Our target is an ASCH domain-containing protein.

Target sequence: MKVLNLIIKQKYFDAILAGRKVQEFREVRPTTIKKLLQLDADGFEVEDEHGNAQPIKYDAIQFYVGYNKDRDSALVEVLGAHCEVFVDADGNPITYEYGKDKGGNPLEWWAEQVVYDLGKVLSHNIRDKSKTI

Starting antibody Fv, with heavy chain (HC) and light chain (LC) each numbered sequentially: VH: QVQLVQSGAEVKKPGSSVKVSCKASGDSFSDYVYSWVRQAPGQGLEWMGGIFPFFDIMNYAPKFQDTVTITADKSTNTVYMEMRSLRSEDTAVYYCASAGDEDDVYLGLDPWGQGTLVTVSS VL: QSALTQPASVSGSPGQSITISCTGTSSDVGSLDYVSWYQQHPGKAPKLMIFDVDERPSGVSNRFSGSKSGNTASLTISGLQVEDEADYYCSSATPTILYHVFGGGTKLTVL

In silico complex, binder last:
């Protein structure tokens, strides 16, 4: 079973456990692309025959609320995933600049996100809030 | 957790250059953004620039863009900061620090190297 | 001009709560979603205390908390202790362009 580990805010974690949040959205950035999208050996996005970027196939997401040892966590089934490119009113891809190449030229990136369709909560570990830390 | 170990202190003359190294421990070197931050004696922290080794992407604060070059060597898990045309006001402790990026949550700079004192005097 | 403004110093007595502010310039208004706070004792490297406005790294006391309102981020230290005496820096990151900026720093004195 292939699992993606994600940090999430308590508000959204609670919504997932309650069944109110059934999709998770993750922005694709140069620093996060390796864990979200399939890349070829040269670091370019693997695309299907229609030019759509292909998410890495995960069976589940392990959500953690924050970074403390006793943090709330939940393992949630992934039913599917797809990549979306943000477009402006005219249908043109929205872009942004991230860093520069060795020659000092600004690097331009498409604004993208991966959408995960969430299924069952497979397990969870909820911190005992009766204890004070 | 990555540990960052920097090269030793240096004494330089005005007009020369210095190259400080920052060696990262562990696997996953290319997965982190590395920043250089300096602190002149009695002064605050000043971000100089950073590098993301996986794509060899870098950026600099405008003040340092013409005199600083940041590079990474994936084979040795080492980030370098080279500053040219040194002046006495460049006397400072130079820190490297790293951060991961957790999607919509940007982790702060953690950990930090121990710092490298560069003294520029005639 | 610095993009982030902090008071030069603050003071408090043991057991009190204090707050250190970090105000963005007009160019940073509403962009303080990635604010971090660092503690630095003399002769030591900075230590991350808060990131992403209000998240604490593992090992940081829950006496330290962060918040943001409008164009101002705040670090609050409750139950002030003598060892909290240090310099504190806010920082804003702009991950979409690989950029950081620090505030000028605040010296906390514990009386």
């Amino acid at each position: 079973m292939k699992v993606l580990n994600l940090i999430i805010k308590q508000k959204y974690f609670d919504a997932i456990l309650a069944g109110r949040k059934v999709q998770e959205f993750r922005e694709v950035r140069p620093t996060t692309i390796k864990k979200l999208l399939q890349l070829d050996a040269d670091g370019f996005e693997v695309e299907d025959e229609h030019g759509n970027a292909q998410p890495i196939k995960y069976d589940a997401i392990q959500f953690y609320v924050g970074y403390n040892k006793d943090r709330d966590s939940a393992l949630v089934e992934v039913l599917g995933a797809h990549c979306e490119v943000f477009v402006d009113a005219d249908g043109n891809p929205i872009t942004y600049e991230y860093g520069k190449d060795k020659g000092g030229n600004p690097l331009e990136w498409w604004a993208e996100q991966v959408v995960y369709d969430l299924g069952k909560v497979l397990s969870h570990n909820i911190r005992d809030k009766s204890k004070t830390i | 957790q990555v540990q960052l170990v920097q090269s030793g202190a240096e004494v330089k003359k005005p007009g020369s250059s210095v190259k400080v190294s920052c060696k990262a421990s562990g696997d996953s070197f290319s997965d982190y953004v590395y920043s250089w931050v300096r602190q002149a004696p009695g002064q605050g922290l000043e971000w100089m620039g950073g590098i993301f080794p996986f794509f060899d992407i870098m950026n600099y604060a405008p003040k340092f863009q013409d005199t600083v070059t940041i590079t990474a060597d994936k084979s040795t898990n080492t980030v370098y900061m080279e500053m040219r045309s040194l002046r006495s006001e460049d006397t400072a402790v130079y820190y490297c620090a790293s951060a991961g990026d957790e999607d919509d949550v940007y982790l702060g700079l953690d950990p930090w190297g121990q710092g490298t004192l560069v003294t520029v005097s005639s | 001009q610095s993009a982030l403004t902090q008071p030069a110093s603050v003071s408090g007595s043991p057991g009190q709560s204090i707050t250190i502010s970090c105000t963005g310039t007009s160019s940073d208004v509403g962009s303080l979603d990635y604010v971090s706070w660092y503690q630095q004792h003399p002769g030591k490297a900075p230590k991350l205390m808060i990131f992403d406005v209000d998240e604490r790294p593992s090992g940081v006391s829950n006496r330290f908390s962060g918040s943001k309102s409008g164009n101002t981020a705040s670090l609050t230290i409750s139950g002030l202790q003598v060892e909290d005496e240090a310099d504190y820096y806010c920082s804003s990151a702009t991950p979409t362009i690989l950029y950081h900026v620090f505030g000028g720093g605040t010296k906390l004195t514990v009386l």

Every structure and every verdict on binding here is computed, not measured.

## Design 1

We begin with HC D56S, LC P57V and LC I97F, and predicted binding is essentially unchanged. HC D56, in CDR-H2, lies against target K102 and forms a salt bridge with it, which serine gives up. The two LC positions only graze the target, before and after. Nearby, LC P95 gains a backbone hydrogen bond to target R29, and LC T96 meets target Y98. Either these offset the salt bridge or it is worth little. The starting antibody remains our parent, the design we build on.

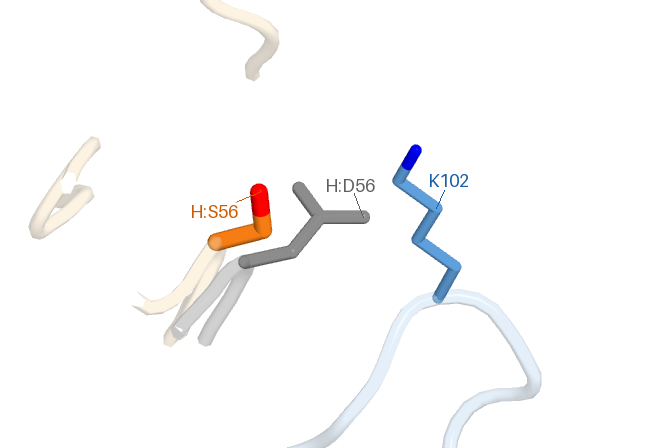
HC D56S beside target K102, with the old side chain in gray, the new one in orange and the target in blue. Only one of the repeated predictions is pictured each time, with dashes for its possible hydrogen bonds; a bond that most other predictions lack is treated as absent in the text.

## Design 2

Next come HC F55Y, HC V105P and LC P95K, which give a predicted gain. At HC 55, in CDR-H2, tyrosine keeps the ring against target P30, I33 and W109 and adds a hydrogen bond to the backbone of target G43. The CDR-H3 proline settles on target T31, where valine only brushed target Y67. In CDR-L3, lysine replaces a scarcely engaged proline and lies along target R29 despite their like charges. We cannot divide the credit, and all three pass into the new parent.

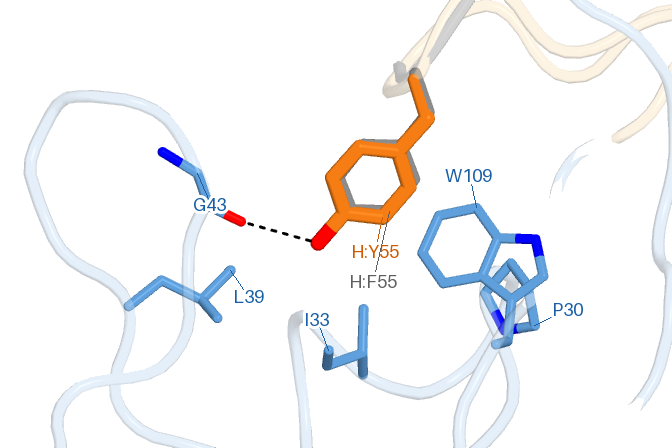
HC F55Y among target P30, I33, L39, G43 and W109.

## Design 3

The combination of HC F54W, I57N and D103Y is disfavored by the calculation. HC I57 covers a largely nonpolar patch formed by target Y98, G99, L107 and W109. Asparagine hydrogen-bonds to the Y98 backbone but stays packed only against L107, plausibly a poor trade. The tryptophan holds target K34 and loses L39, while the tyrosine extends a contact with target I7 to N5 and L6. Any of the three could contribute, and we keep the parent.

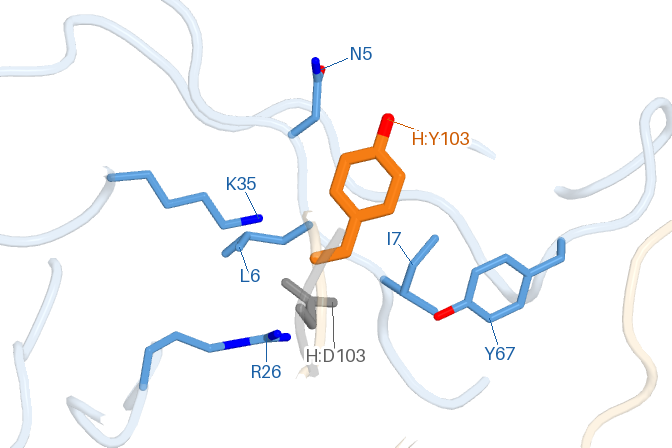
HC D103Y with target N5, L6, I7, R26, K35 and Y67.

## Design 4

With HC I57L, LC D52Q and LC S58Y, predicted binding is reduced. Leucine keeps most of the nonpolar patch but loses target G99. In CDR-L2, glutamine removes the charge that paired LC D52 with target K9. The tyrosine turns a glancing contact with target K69 into a firmer one, apparently too little to compensate. None of these mutations is kept.

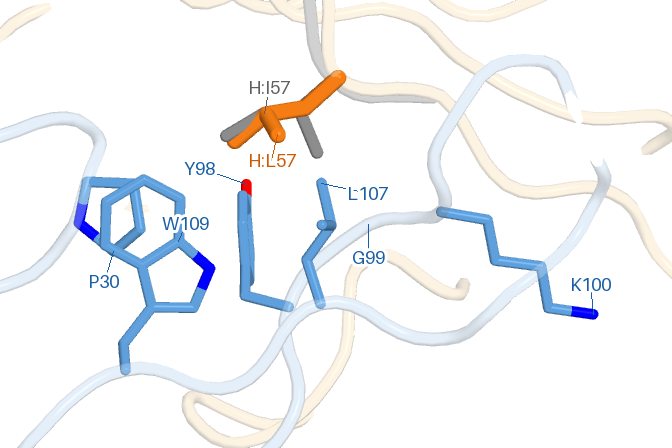
HC I57L with target P30, Y98, G99, K100, L107 and W109.

## Design 5

Now a single mutation, HC Y55Q, brings a large predicted loss. Tyrosine rests against target P30, I33, G43 and W109 and hydrogen-bonds to the G43 backbone. Glutamine retains only W109. The likely lesson is that a flexible polar side chain cannot replace a broad aromatic face on this surface. The parent stands.

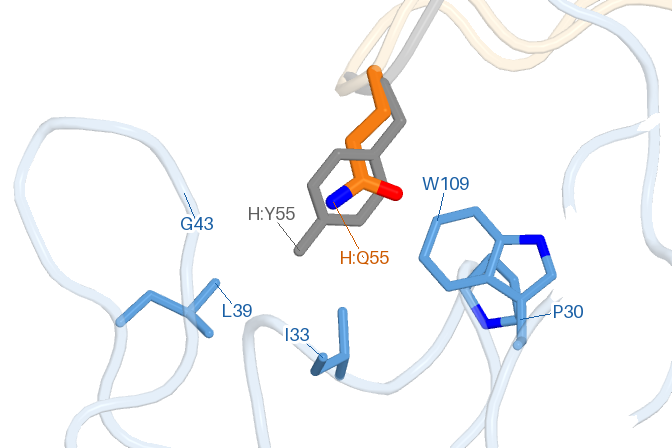
HC Y55Q among target P30, I33, L39, G43 and W109.

## Design 6

The calculation strongly disfavors HC V33D, HC F52Y and LC S58N together. At first sight that is puzzling. Tyrosine preserves the packing of HC F52 against target P30 and T31, even adding a hydrogen bond to the P30 backbone, and the other two positions remain peripheral. But HC D104 loses its salt bridge to target R29, and the new charge or hydroxyl may be costly to shield from water. The contacts do not settle the cause, and we stay with the parent.

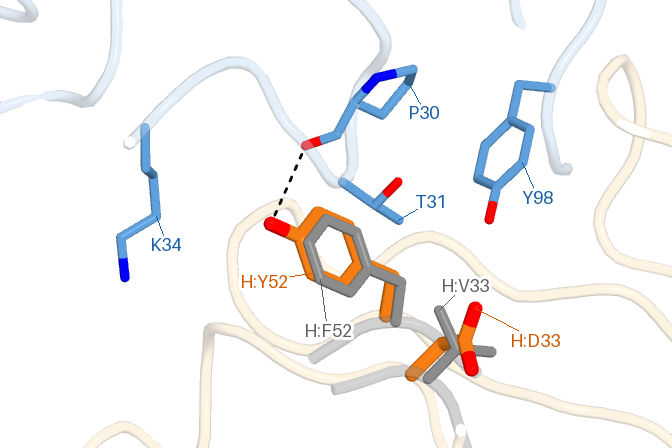
HC F52Y and V33D with target P30, T31, K34 and Y98.

## Design 7

What about HC F52T alone? Predicted binding is sharply reduced. The calculation cannot place this antibody reliably, so we have no new contacts to inspect. We can infer that threonine is too small to stand in for the phenyl ring over target P30 and T31. Phenylalanine stays.

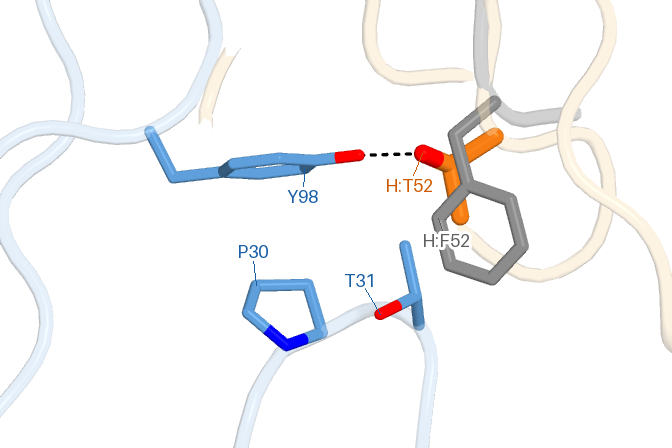
HC F52T with target P30, T31 and Y98.

## Design 8

Moving to CDR-H3, HC G100L yields a large predicted gain. Notice that neither glycine nor leucine makes a lasting contact with the target. The changes appear elsewhere: HC D103 gains a backbone hydrogen bond to target T31 and closes against target T32 and K35. Meanwhile, LC D54 loses its salt bridge to target K9, and LC K95 its packing against target R29.

Glycine allows a backbone unusual freedom, so leucine may steady the loop in a shape that suits the target. That mechanism is an inference, but the credit belongs to this one mutation, which joins the parent.

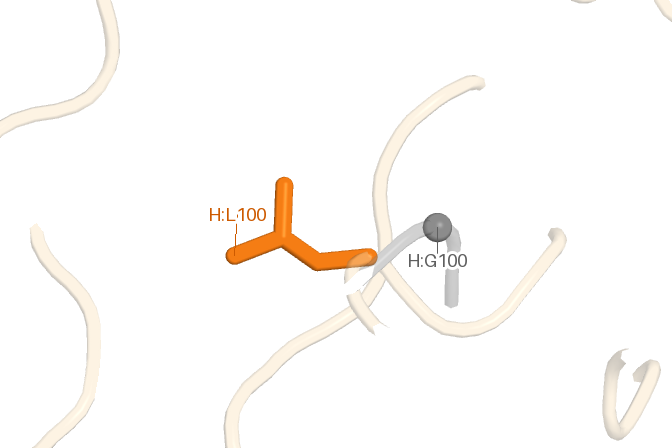
HC G100L, with the old antibody laid onto the new pose and no target residue near enough to draw.

## Design 9

Predicted binding is improved by HC Y55F, LC T96I and LC I97P. In CDR-L3, threonine only skimmed the target, whereas isoleucine lies against target Y96 and Y98, good partners for a hydrophobic side chain. The neighboring proline gives up a faint contact with target Y98, though it may stiffen the loop.

HC 55 returns to phenylalanine, keeping target I33 but losing its packing with P30 and W109 and the hydrogen bond to G43. So that bond appears dispensable in this combination. Elsewhere, packing is gained between HC D31 and target K34, HC I57 and target G99, and LC K95 and target R29. No mutation is isolated, and all three carry forward.

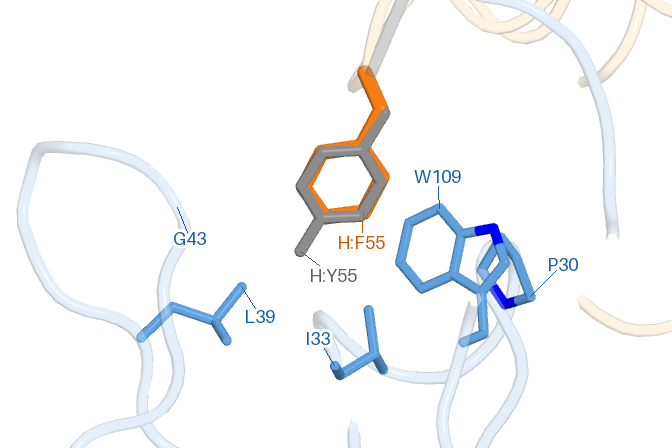
HC Y55F among target P30, I33, L39, G43 and W109.

## Design 10

For HC F54I, D103E and D104G, we see a large predicted loss. No trustworthy pose emerges, so consider what the parent has. HC F54 leans on target K34. HC D103 makes backbone hydrogen bonds to target R29 and T31 and a salt bridge to target K35, while HC D104 pairs with R29. Glycine removes one acid, glutamate lengthens the other, and isoleucine removes a ring. Each could disturb the fit, and none is retained.

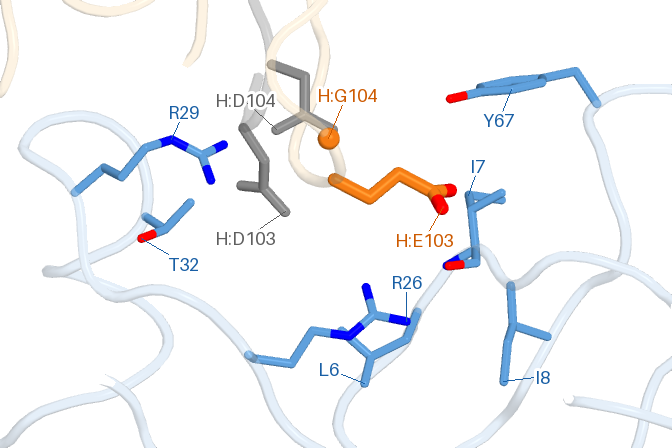
HC D103E and D104G, laid onto the parent's pose, with target L6, I7, I8, R26, R29, T32 and Y67.

## Design 11

HC I57T, HC M58R and LC S58Q are strongly disfavored by the calculation, again without a dependable pose. Threonine would offer less nonpolar surface to the patch under HC I57. HC M58 bonds backbone to backbone with target K100 and rests against target K102, so arginine would bring a positive charge near these lysines. LC S58 only grazes target K69, making it a less likely cause. These remain inferences, and the parent is unchanged.

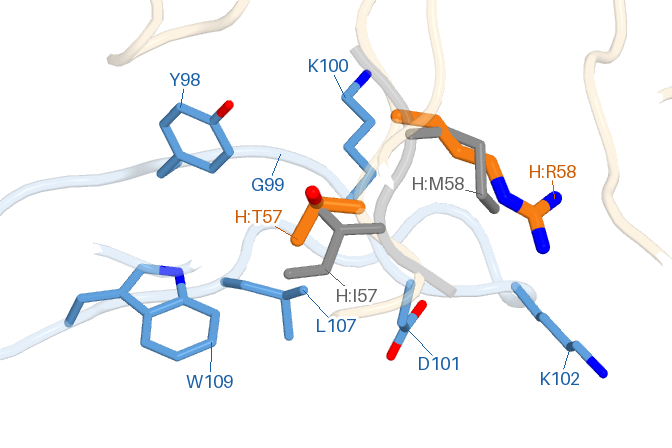
HC I57T and M58R, laid onto the parent's pose, with target Y98 through K102, L107 and W109.

## Design 12

HC D56L on its own leaves predicted binding about the same. The salt bridge and packing with target K102 disappear, and leucine merely brushes target K100 and D101. Taken with the serine in design 1, this suggests the salt bridge adds little, perhaps because water satisfies those charges nearly as well. We keep the aspartate.

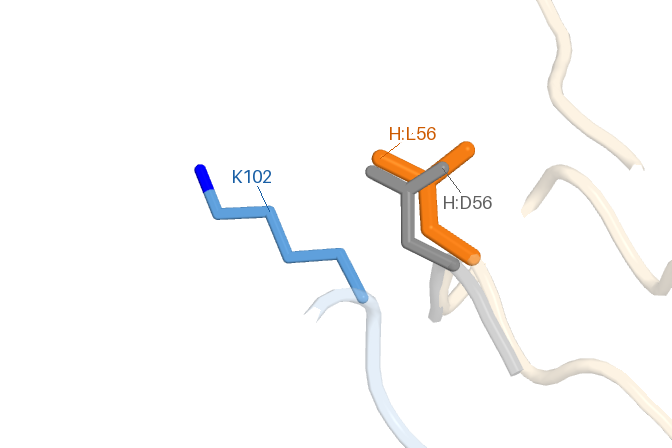
HC D56L beside target K102.

## Design 13

Combine HC F52W, HC F55P and LC F51L, and predicted binding is greatly reduced. Tryptophan keeps target P30 and T31 and reaches Y98. Proline trades target I33 for P30 and W109, and leucine still meets target Y67. Around them, HC L100 and D101 gain packing with that tyrosine, but HC D31, D56 and I57 lose theirs with target K34, K102 and G99, respectively. A bulkier ring and a proline may distort CDR-H2, although we cannot separate the three mutations. The parent stays.

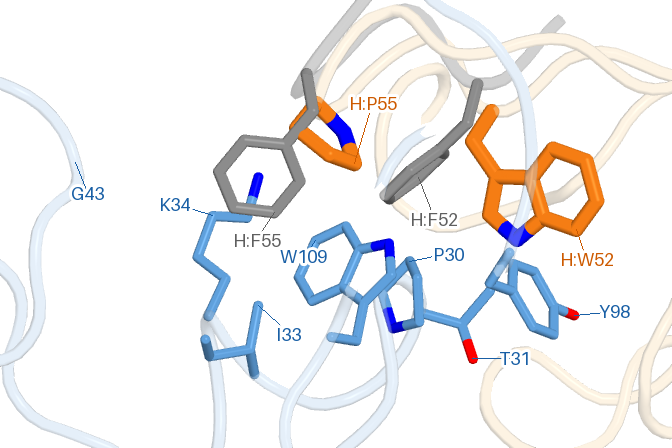
HC F52W and F55P with target P30, T31, I33, K34, G43, Y98 and W109.

## Design 14

The framework mutation LC F51W gives a predicted loss. Both rings sit against target Y67, and HC D101 even gains packing there, so the contacts do not explain the result. We keep phenylalanine.

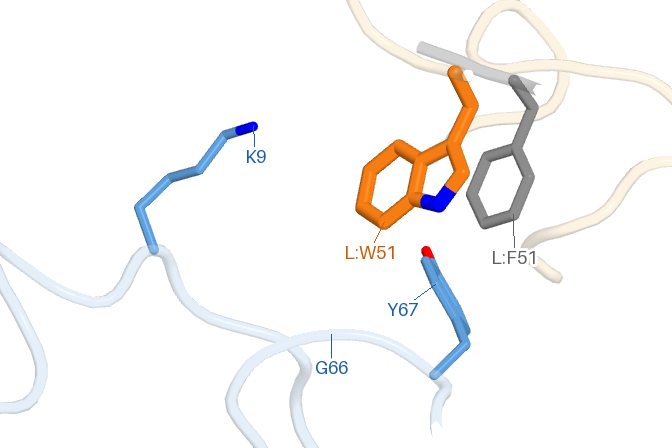
LC F51W with target K9, G66 and Y67.

## What this target wants

Our best design is design 9, with a confidently modelled interface and predicted binding far better than at the start. It carries HC G100L and V105P, and LC P95K, T96I and I97P.

Final sequence: VH: QVQLVQSGAEVKKPGSSVKVSCKASGDSFSDYVYSWVRQAPGQGLEWMGGIFPFFDIMNYAPKFQDTVTITADKSTNTVYMEMRSLRSEDTAVYYCASALDEDDPYLGLDPWGQGTLVTVSS VL: QSALTQPASVSGSPGQSITISCTGTSSDVGSLDYVSWYQQHPGKAPKLMIFDVDERPSGVSNRFSGSKSGNTASLTISGLQVEDEADYYCSSATKIPLYHVFGGGTKLTVL

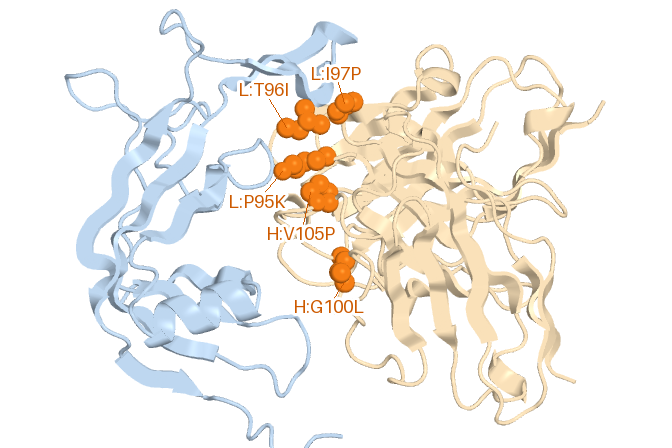
The whole final complex, with the target in pale blue, the antibody in pale orange and side chains that differ from the start as orange spheres.

So what do the predictions favor? First, a hydrophobic CDR-H2: phenylalanine at HC 52 over target P30 and T31, and phenylalanine or tyrosine at HC 55 beside target I33. Single mutations support both positions. The case for HC F54 against target K34, and for HC I57 on the patch around target Y98 and W109, rests on combined mutations.

Second, they favor leucine over glycine at HC 100, probably to shape CDR-H3. In the best design, that loop sets HC P105 on target T31 and presents the acids HC E102 and D103 to target K35 and HC D104 to target R29.

Third, the favored light chain puts hydrophobic LC I96 and L98 against target Y98 and LC F51 against target Y67. It also pairs LC D52 with target K9 and LC K95 with target E27.

HC 56 appears tolerant of change. The predictions argue against threonine at HC 52, glutamine at HC 55 and tryptophan at LC 51. Less directly, they also discourage enlarging the ring at HC 52, making HC 57 polar or disturbing the CDR-H3 acids.